Client: The target is a cyanobacterial antibiotic biosynthesis monooxygenase: MTILTVIARIQAKPGMEKQMQQDLLDIVKPTRSEAGCITFDLLTDTNNPTIFMLYENWESQAALDAHFEQPYVKRVLAAYEVTLAEPIVANFLRKIEP

The starting nanobody, numbered sequentially, is: QVQLQESGGGLVQPGGSLRLSCAASGSVDNIKSMGWYRQDPGKGRELVALIYSGGSTEYAGSVKGRFTISRDNAKNTVYLEMSSLKPEDTAVYYCNAIQEYNKFIDFNFWGQGTQVTVSS

How does it sit?

Consultant: The structures and binding changes here are all computed, with nothing measured in a lab. The binder's CDR3 loop lies along a target strand, where its Phe104, Asp106 and Asn108 form backbone hydrogen bonds with the target's Ile88 and Ala90. Phe104 also nestles among target Leu77, Tyr80, Glu81 and Leu84. The binder's Tyr101 and Ile105 meet target Phe68, while its Phe107, Phe109 and framework Gln1 rest against target Phe92. Binder Lys103 forms a salt bridge with target Glu81.

Client: Would mutating the binder's isoleucine 105 to alanine and phenylalanine 107 to aspartate make binding worse or better?

Consultant: Far worse, by prediction, with no reliable pose. Ile105 normally contacts target Phe68 and Ile88, and Phe107 covers target Ala90 and Phe92. Shrinking one and charging the other probably leaves this greasy surface poorly matched.

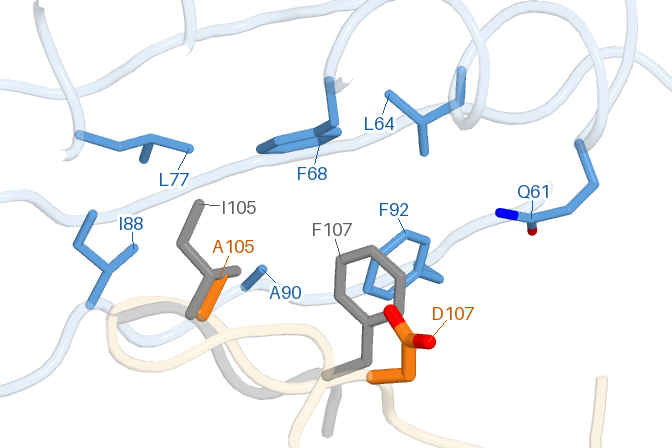
Isoleucine 105 to alanine and phenylalanine 107 to aspartate near target Phe68, Ile88 and Phe92, with old side chains gray, new ones orange and target residues blue. Only one of the repeated predictions is pictured each time, with dashes for its possible hydrogen bonds; only those that persist from model to model count as bonds in the text.

Client: Would you expect phenylalanine 104 to serine and isoleucine 105 to phenylalanine to loosen the hold?

Consultant: Yes, the predicted hold loosens greatly. No clear placement emerges. Serine probably cannot fill the space beside target Leu77 and Tyr80, and a ring next door does not make up for it.

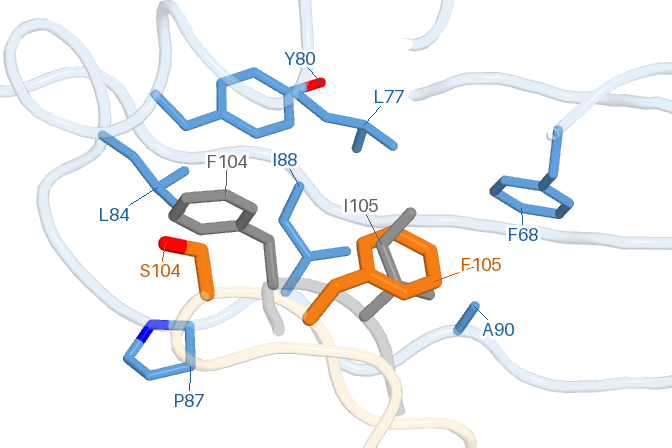
Phenylalanine 104 to serine and isoleucine 105 to phenylalanine near target Phe68, Leu77 and Tyr80.

Client: Does tyrosine 101 to tryptophan, with phenylalanine 109 to tyrosine, impair binding?

Consultant: Yes, predicted binding is impaired. Trp101 keeps target Phe68 and reaches target Leu77, but gives up tyrosine's hydrogen bond to target Asp65. Binder Ile105 loses Phe68, perhaps displaced by the larger ring, and Gln1 trades target Leu4 for a hydrogen bond to target Gln61. Tyr109 still meets target Phe92, though either mutation could be responsible.

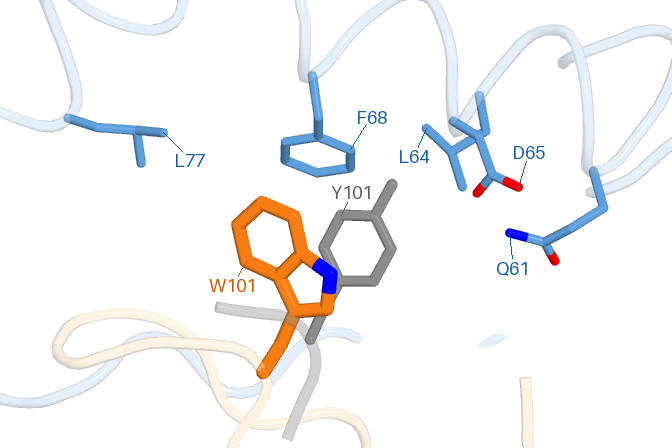
Tyrosine 101 to tryptophan near target Asp65, Phe68 and Leu77.

Client: Is tyrosine 101 to arginine, with asparagine 102 to serine, a neutral change?

Consultant: Yes, about neutral in the model, so the starting design remains the incumbent, the best so far. Arg101 keeps target Phe68 without bonding to target Asp65, suggesting that bond is dispensable. Binder residue 102 only grazes the target either way.

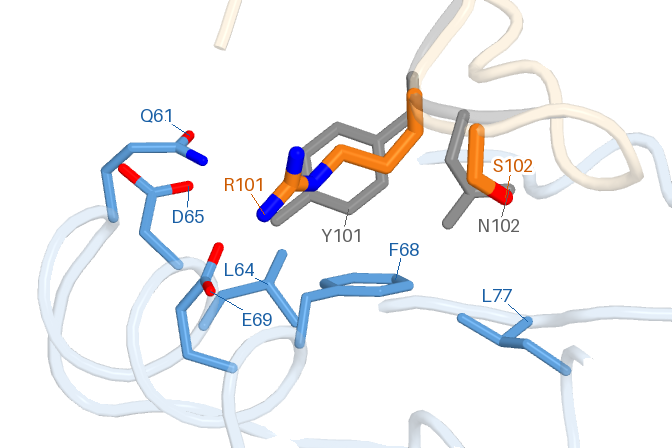
Tyrosine 101 to arginine and asparagine 102 to serine near target Asp65, Phe68 and Leu77.

Client: How's binding affected by phenylalanine 104 to leucine and phenylalanine 107 to threonine?

Consultant: Very negatively, the prediction says, and the pose becomes uncertain. The rings facing target Tyr80 and Phe92 go together, and smaller side chains presumably cover too little of those surfaces.

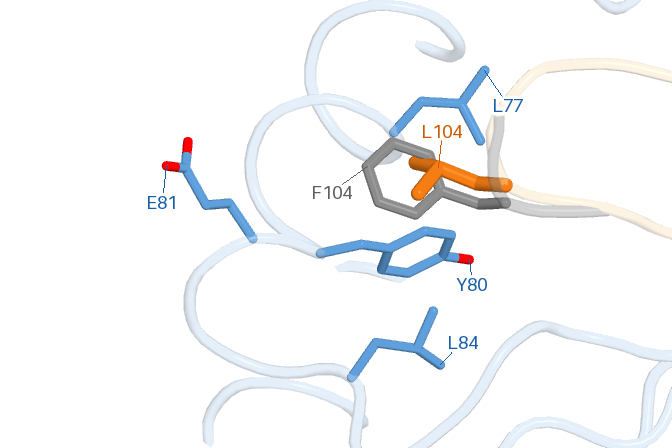
Phenylalanine 104 to leucine near target Leu77, Tyr80, Glu81 and Leu84.

Client: If you tried asparagine 108 to leucine and phenylalanine 109 to valine, what would you anticipate?

Consultant: A steep decline in predicted binding. Leu108 keeps the contact with target Val89 and the backbone bond to target Ala90, but lacks asparagine's hydrogen bond to target Asn91. Val109 no longer reaches target Phe92. Both losses may matter.

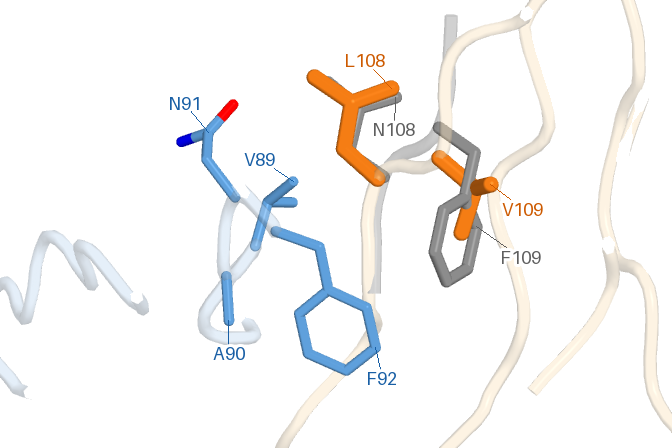
Asparagine 108 to leucine and phenylalanine 109 to valine near target Val89, Asn91 and Phe92.

Client: Would phenylalanine 104 to leucine and isoleucine 105 to serine make a worse binder or a better one?

Consultant: A much worse one is predicted, with no dependable placement. Both side chains shrink and one turns polar, which likely weakens the hydrophobic cover over target Phe68, Leu77 and Ile88.

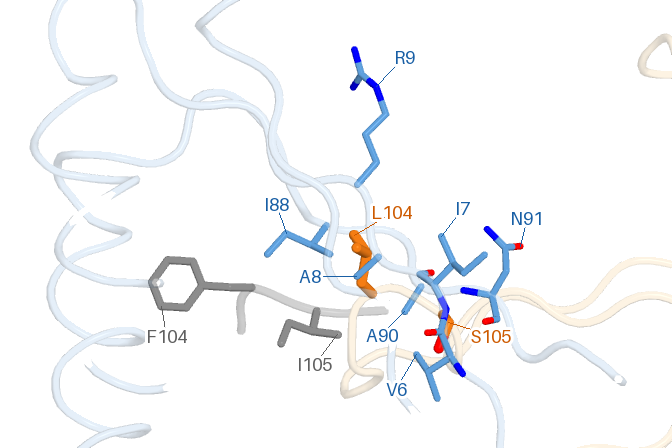
Phenylalanine 104 to leucine and isoleucine 105 to serine, overlaid on the incumbent's pose, with target Val6, Ile88 and Ala90.

Client: Would you expect tyrosine 101 to phenylalanine and phenylalanine 107 to asparagine to loosen the hold?

Consultant: No, the modelled hold is about unchanged, and the incumbent stays. Phe101 keeps target Phe68, again without the bond to target Asp65. Asn107 loses target Ala90 but still touches target Phe92, so a ring at 107 appears not to be essential.

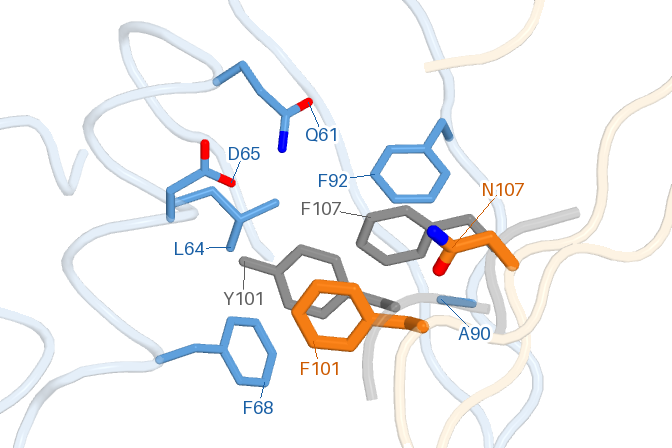
Tyrosine 101 to phenylalanine and phenylalanine 107 to asparagine near target Asp65, Phe68 and Phe92.

Client: Does phenylalanine 104 to asparagine, with aspartate 106 to glutamate, impair binding?

Consultant: Yes, severely, according to the model, which cannot place this variant with confidence. Asp106 bonds through its backbone, as glutamate also could, so the likelier cause is a polar amide facing target Leu77 and Leu84.

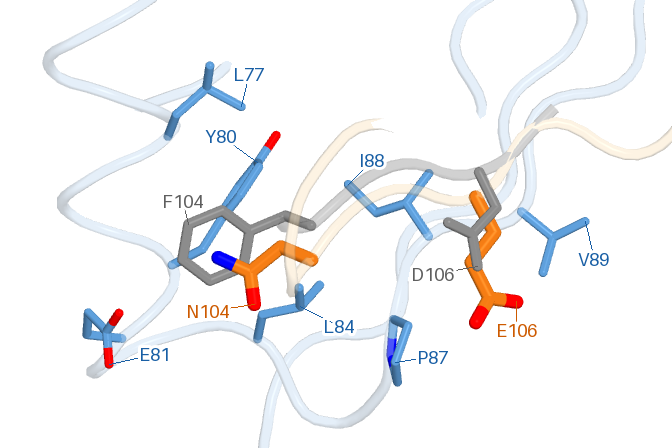
Phenylalanine 104 to asparagine and aspartate 106 to glutamate near target Leu77, Leu84 and Ile88.

Client: Is phenylalanine 107 to tyrosine, with asparagine 108 to glutamate, neutral for binding?

Consultant: No, it's predicted to be beneficial, and this variant becomes the incumbent. Tyr107 keeps target Ala90 and Phe92. Glu108 retains asparagine's contacts and adds a hydrogen bond to target Asn91 that involves the backbone. That may secure the strand pairing, although neither mutation is seen alone.

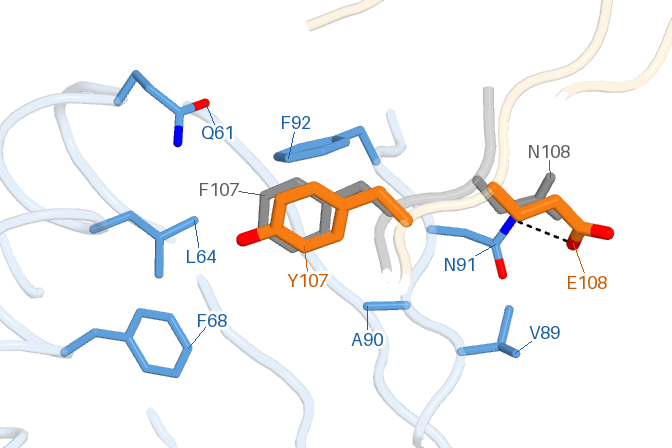
Phenylalanine 107 to tyrosine and asparagine 108 to glutamate near target Ala90, Asn91 and Phe92.

Client: How's this incumbent affected by phenylalanine 104 to leucine and aspartate 106 to arginine?

Consultant: Very negatively, in predicted binding, and no trustworthy pose remains. Leucine may be a poor substitute for a flat ring against target Tyr80, and the charge reversal beside the target strand could contribute.

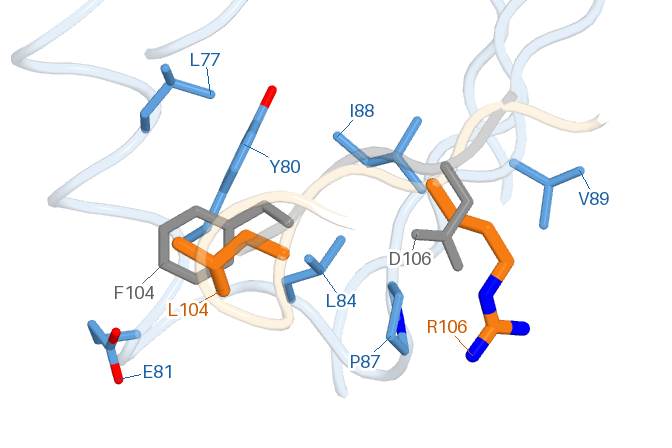
Phenylalanine 104 to leucine and aspartate 106 to arginine near target Tyr80, Ile88 and Val89.

Client: What would you anticipate from phenylalanine 104 to tryptophan and tyrosine 107 to aspartate?

Consultant: A large computed decline, with the placement unresolved. Tryptophan may be too bulky for the space by target Leu77 and Leu84. But aspartate also puts a charge where a ring covers target Ala90 and Phe92, so the blame cannot be assigned.

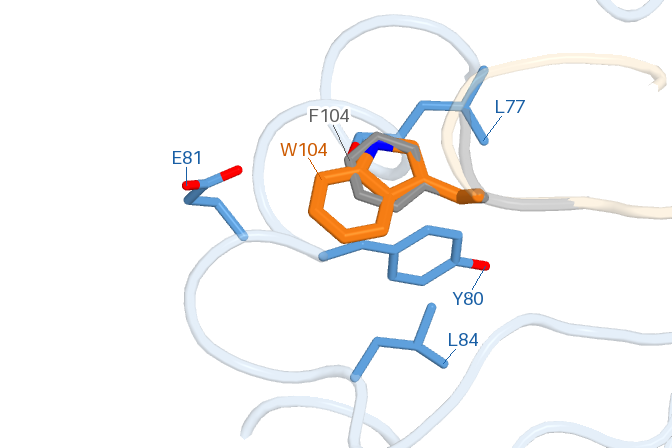
Phenylalanine 104 to tryptophan near target Leu77, Tyr80, Glu81 and Leu84.

Client: Would aspartate 106 to serine and tyrosine 107 to phenylalanine make binding worse or better?

Consultant: Better, by prediction, making this the incumbent, with Glu108 carried along. Ser106 keeps the backbone bonds to target Ile88 and Ala90. The restored Phe107 touches target Val6 and Asn91 as well as Ala90 and Phe92. A small, uncharged neighbour may let the ring settle closer, but the two effects are not separated.

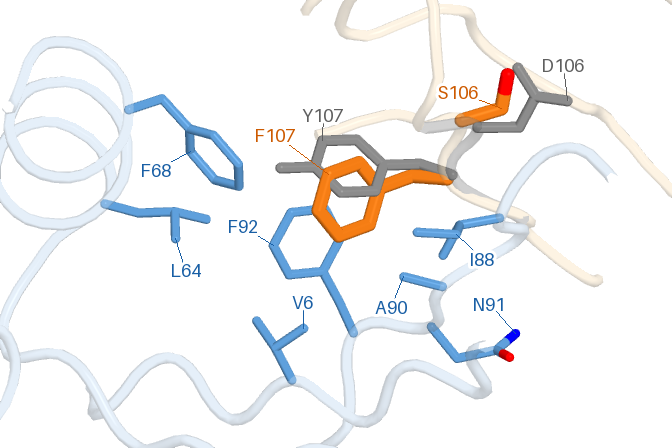
Aspartate 106 to serine and tyrosine 107 to phenylalanine near target Val6, Ile88, Ala90 and Phe92.

Client: Would you expect phenylalanine 104 to glutamine and isoleucine 105 to aspartate to loosen the hold?

Consultant: Yes, it is expected to loosen sharply, leaving no convincing pose. Burying an amide and a charge against target Phe68, Leu77 and Ile88 would probably cost them their water with little in return.

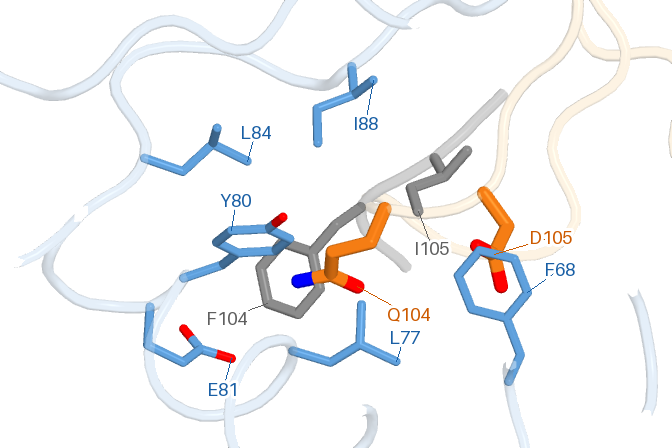
Phenylalanine 104 to glutamine and isoleucine 105 to aspartate, overlaid on the incumbent's pose, near target Phe68, Leu77 and Ile88.

Client: Does phenylalanine 107 to proline, with phenylalanine 109 to isoleucine, impair binding?

Consultant: Yes, modelled binding is badly impaired, and the binder shifts. Pro107 lies against target Val89 and Asn91, while Ile109 finds no lasting contact. Both leave target Phe92, which binder Tyr101 now reaches, and the salt bridge to target Glu81 breaks. Losing both rings may explain this, as may proline's constrained backbone.

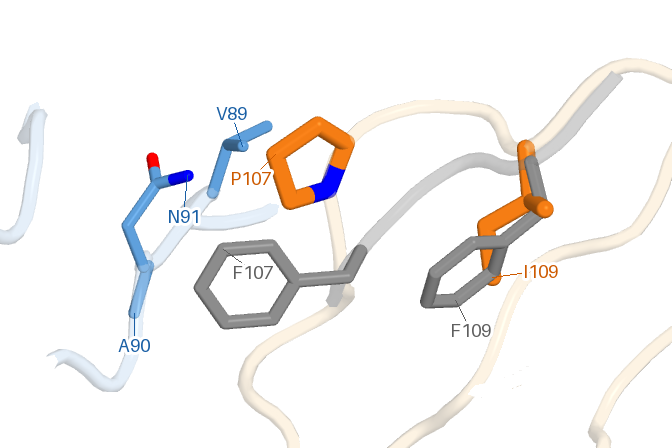
Phenylalanine 107 to proline and phenylalanine 109 to isoleucine, with the incumbent overlaid on the new pose, near target Val89, Ala90 and Asn91.

Client: Is serine 106 to glutamine, with phenylalanine 109 to leucine, a neutral change?

Consultant: No, it's predicted to be strongly detrimental. Gln106 keeps the backbone bonds and Leu109 still touches target Phe92, though binder Glu108 loses a hydrogen bond to target Asn91. The contacts do not fully explain so large a drop.

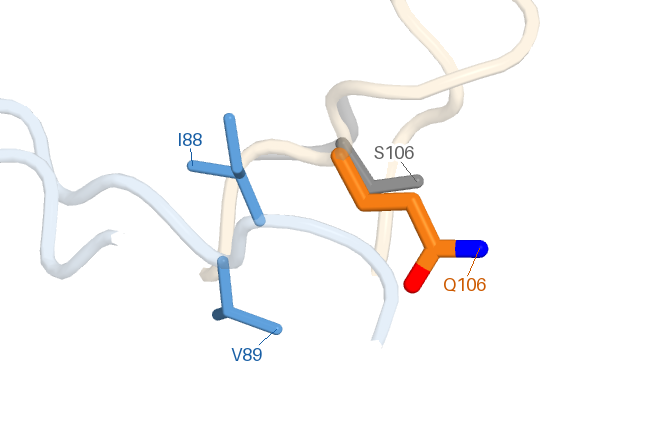
Serine 106 to glutamine near target Ile88 and Val89.

Client: Which design comes out best overall?

Consultant: The one carrying aspartate 106 to serine and asparagine 108 to glutamate. Its interface is modelled with confidence, and it is predicted to bind far better than the start: QVQLQESGGGLVQPGGSLRLSCAASGSVDNIKSMGWYRQDPGKGRELVALIYSGGSTEYAGSVKGRFTISRDNAKNTVYLEMSSLKPEDTAVYYCNAIQEYNKFISFEFWGQGTQVTVSS

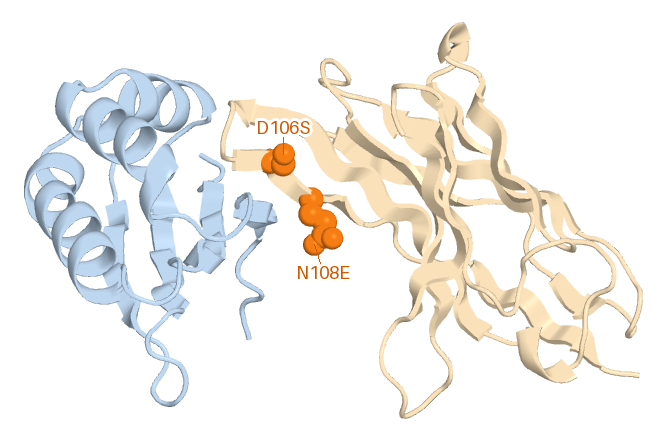
The final complex, with the target pale blue, the binder pale orange and its changed side chains, Ser106 and Glu108, as orange spheres.

Client: What does this target want from a binder?

Consultant: The predictions favor a CDR3 that pairs its backbone with target Ile88 and Ala90 and covers the nearby hydrophobic surface. That means binder Phe104 against target Leu77, Tyr80 and Leu84, binder Ile105 against target Phe68 and Ile88, and binder Phe107 and Phe109 around target Phe92. They also favor a small serine at binder position 106 combined with a glutamate at 108 that hydrogen bonds to target Asn91.

There is some freedom in the binder at 101, where phenylalanine and arginine appear tolerated, and at 107, where tyrosine and asparagine do. The predictions argue against aspartate, threonine or proline at 107, and against replacing Phe104, Ile105 or Phe109, even with similar residues. Every variant pairs two mutations, so these preferences at single positions remain inferences.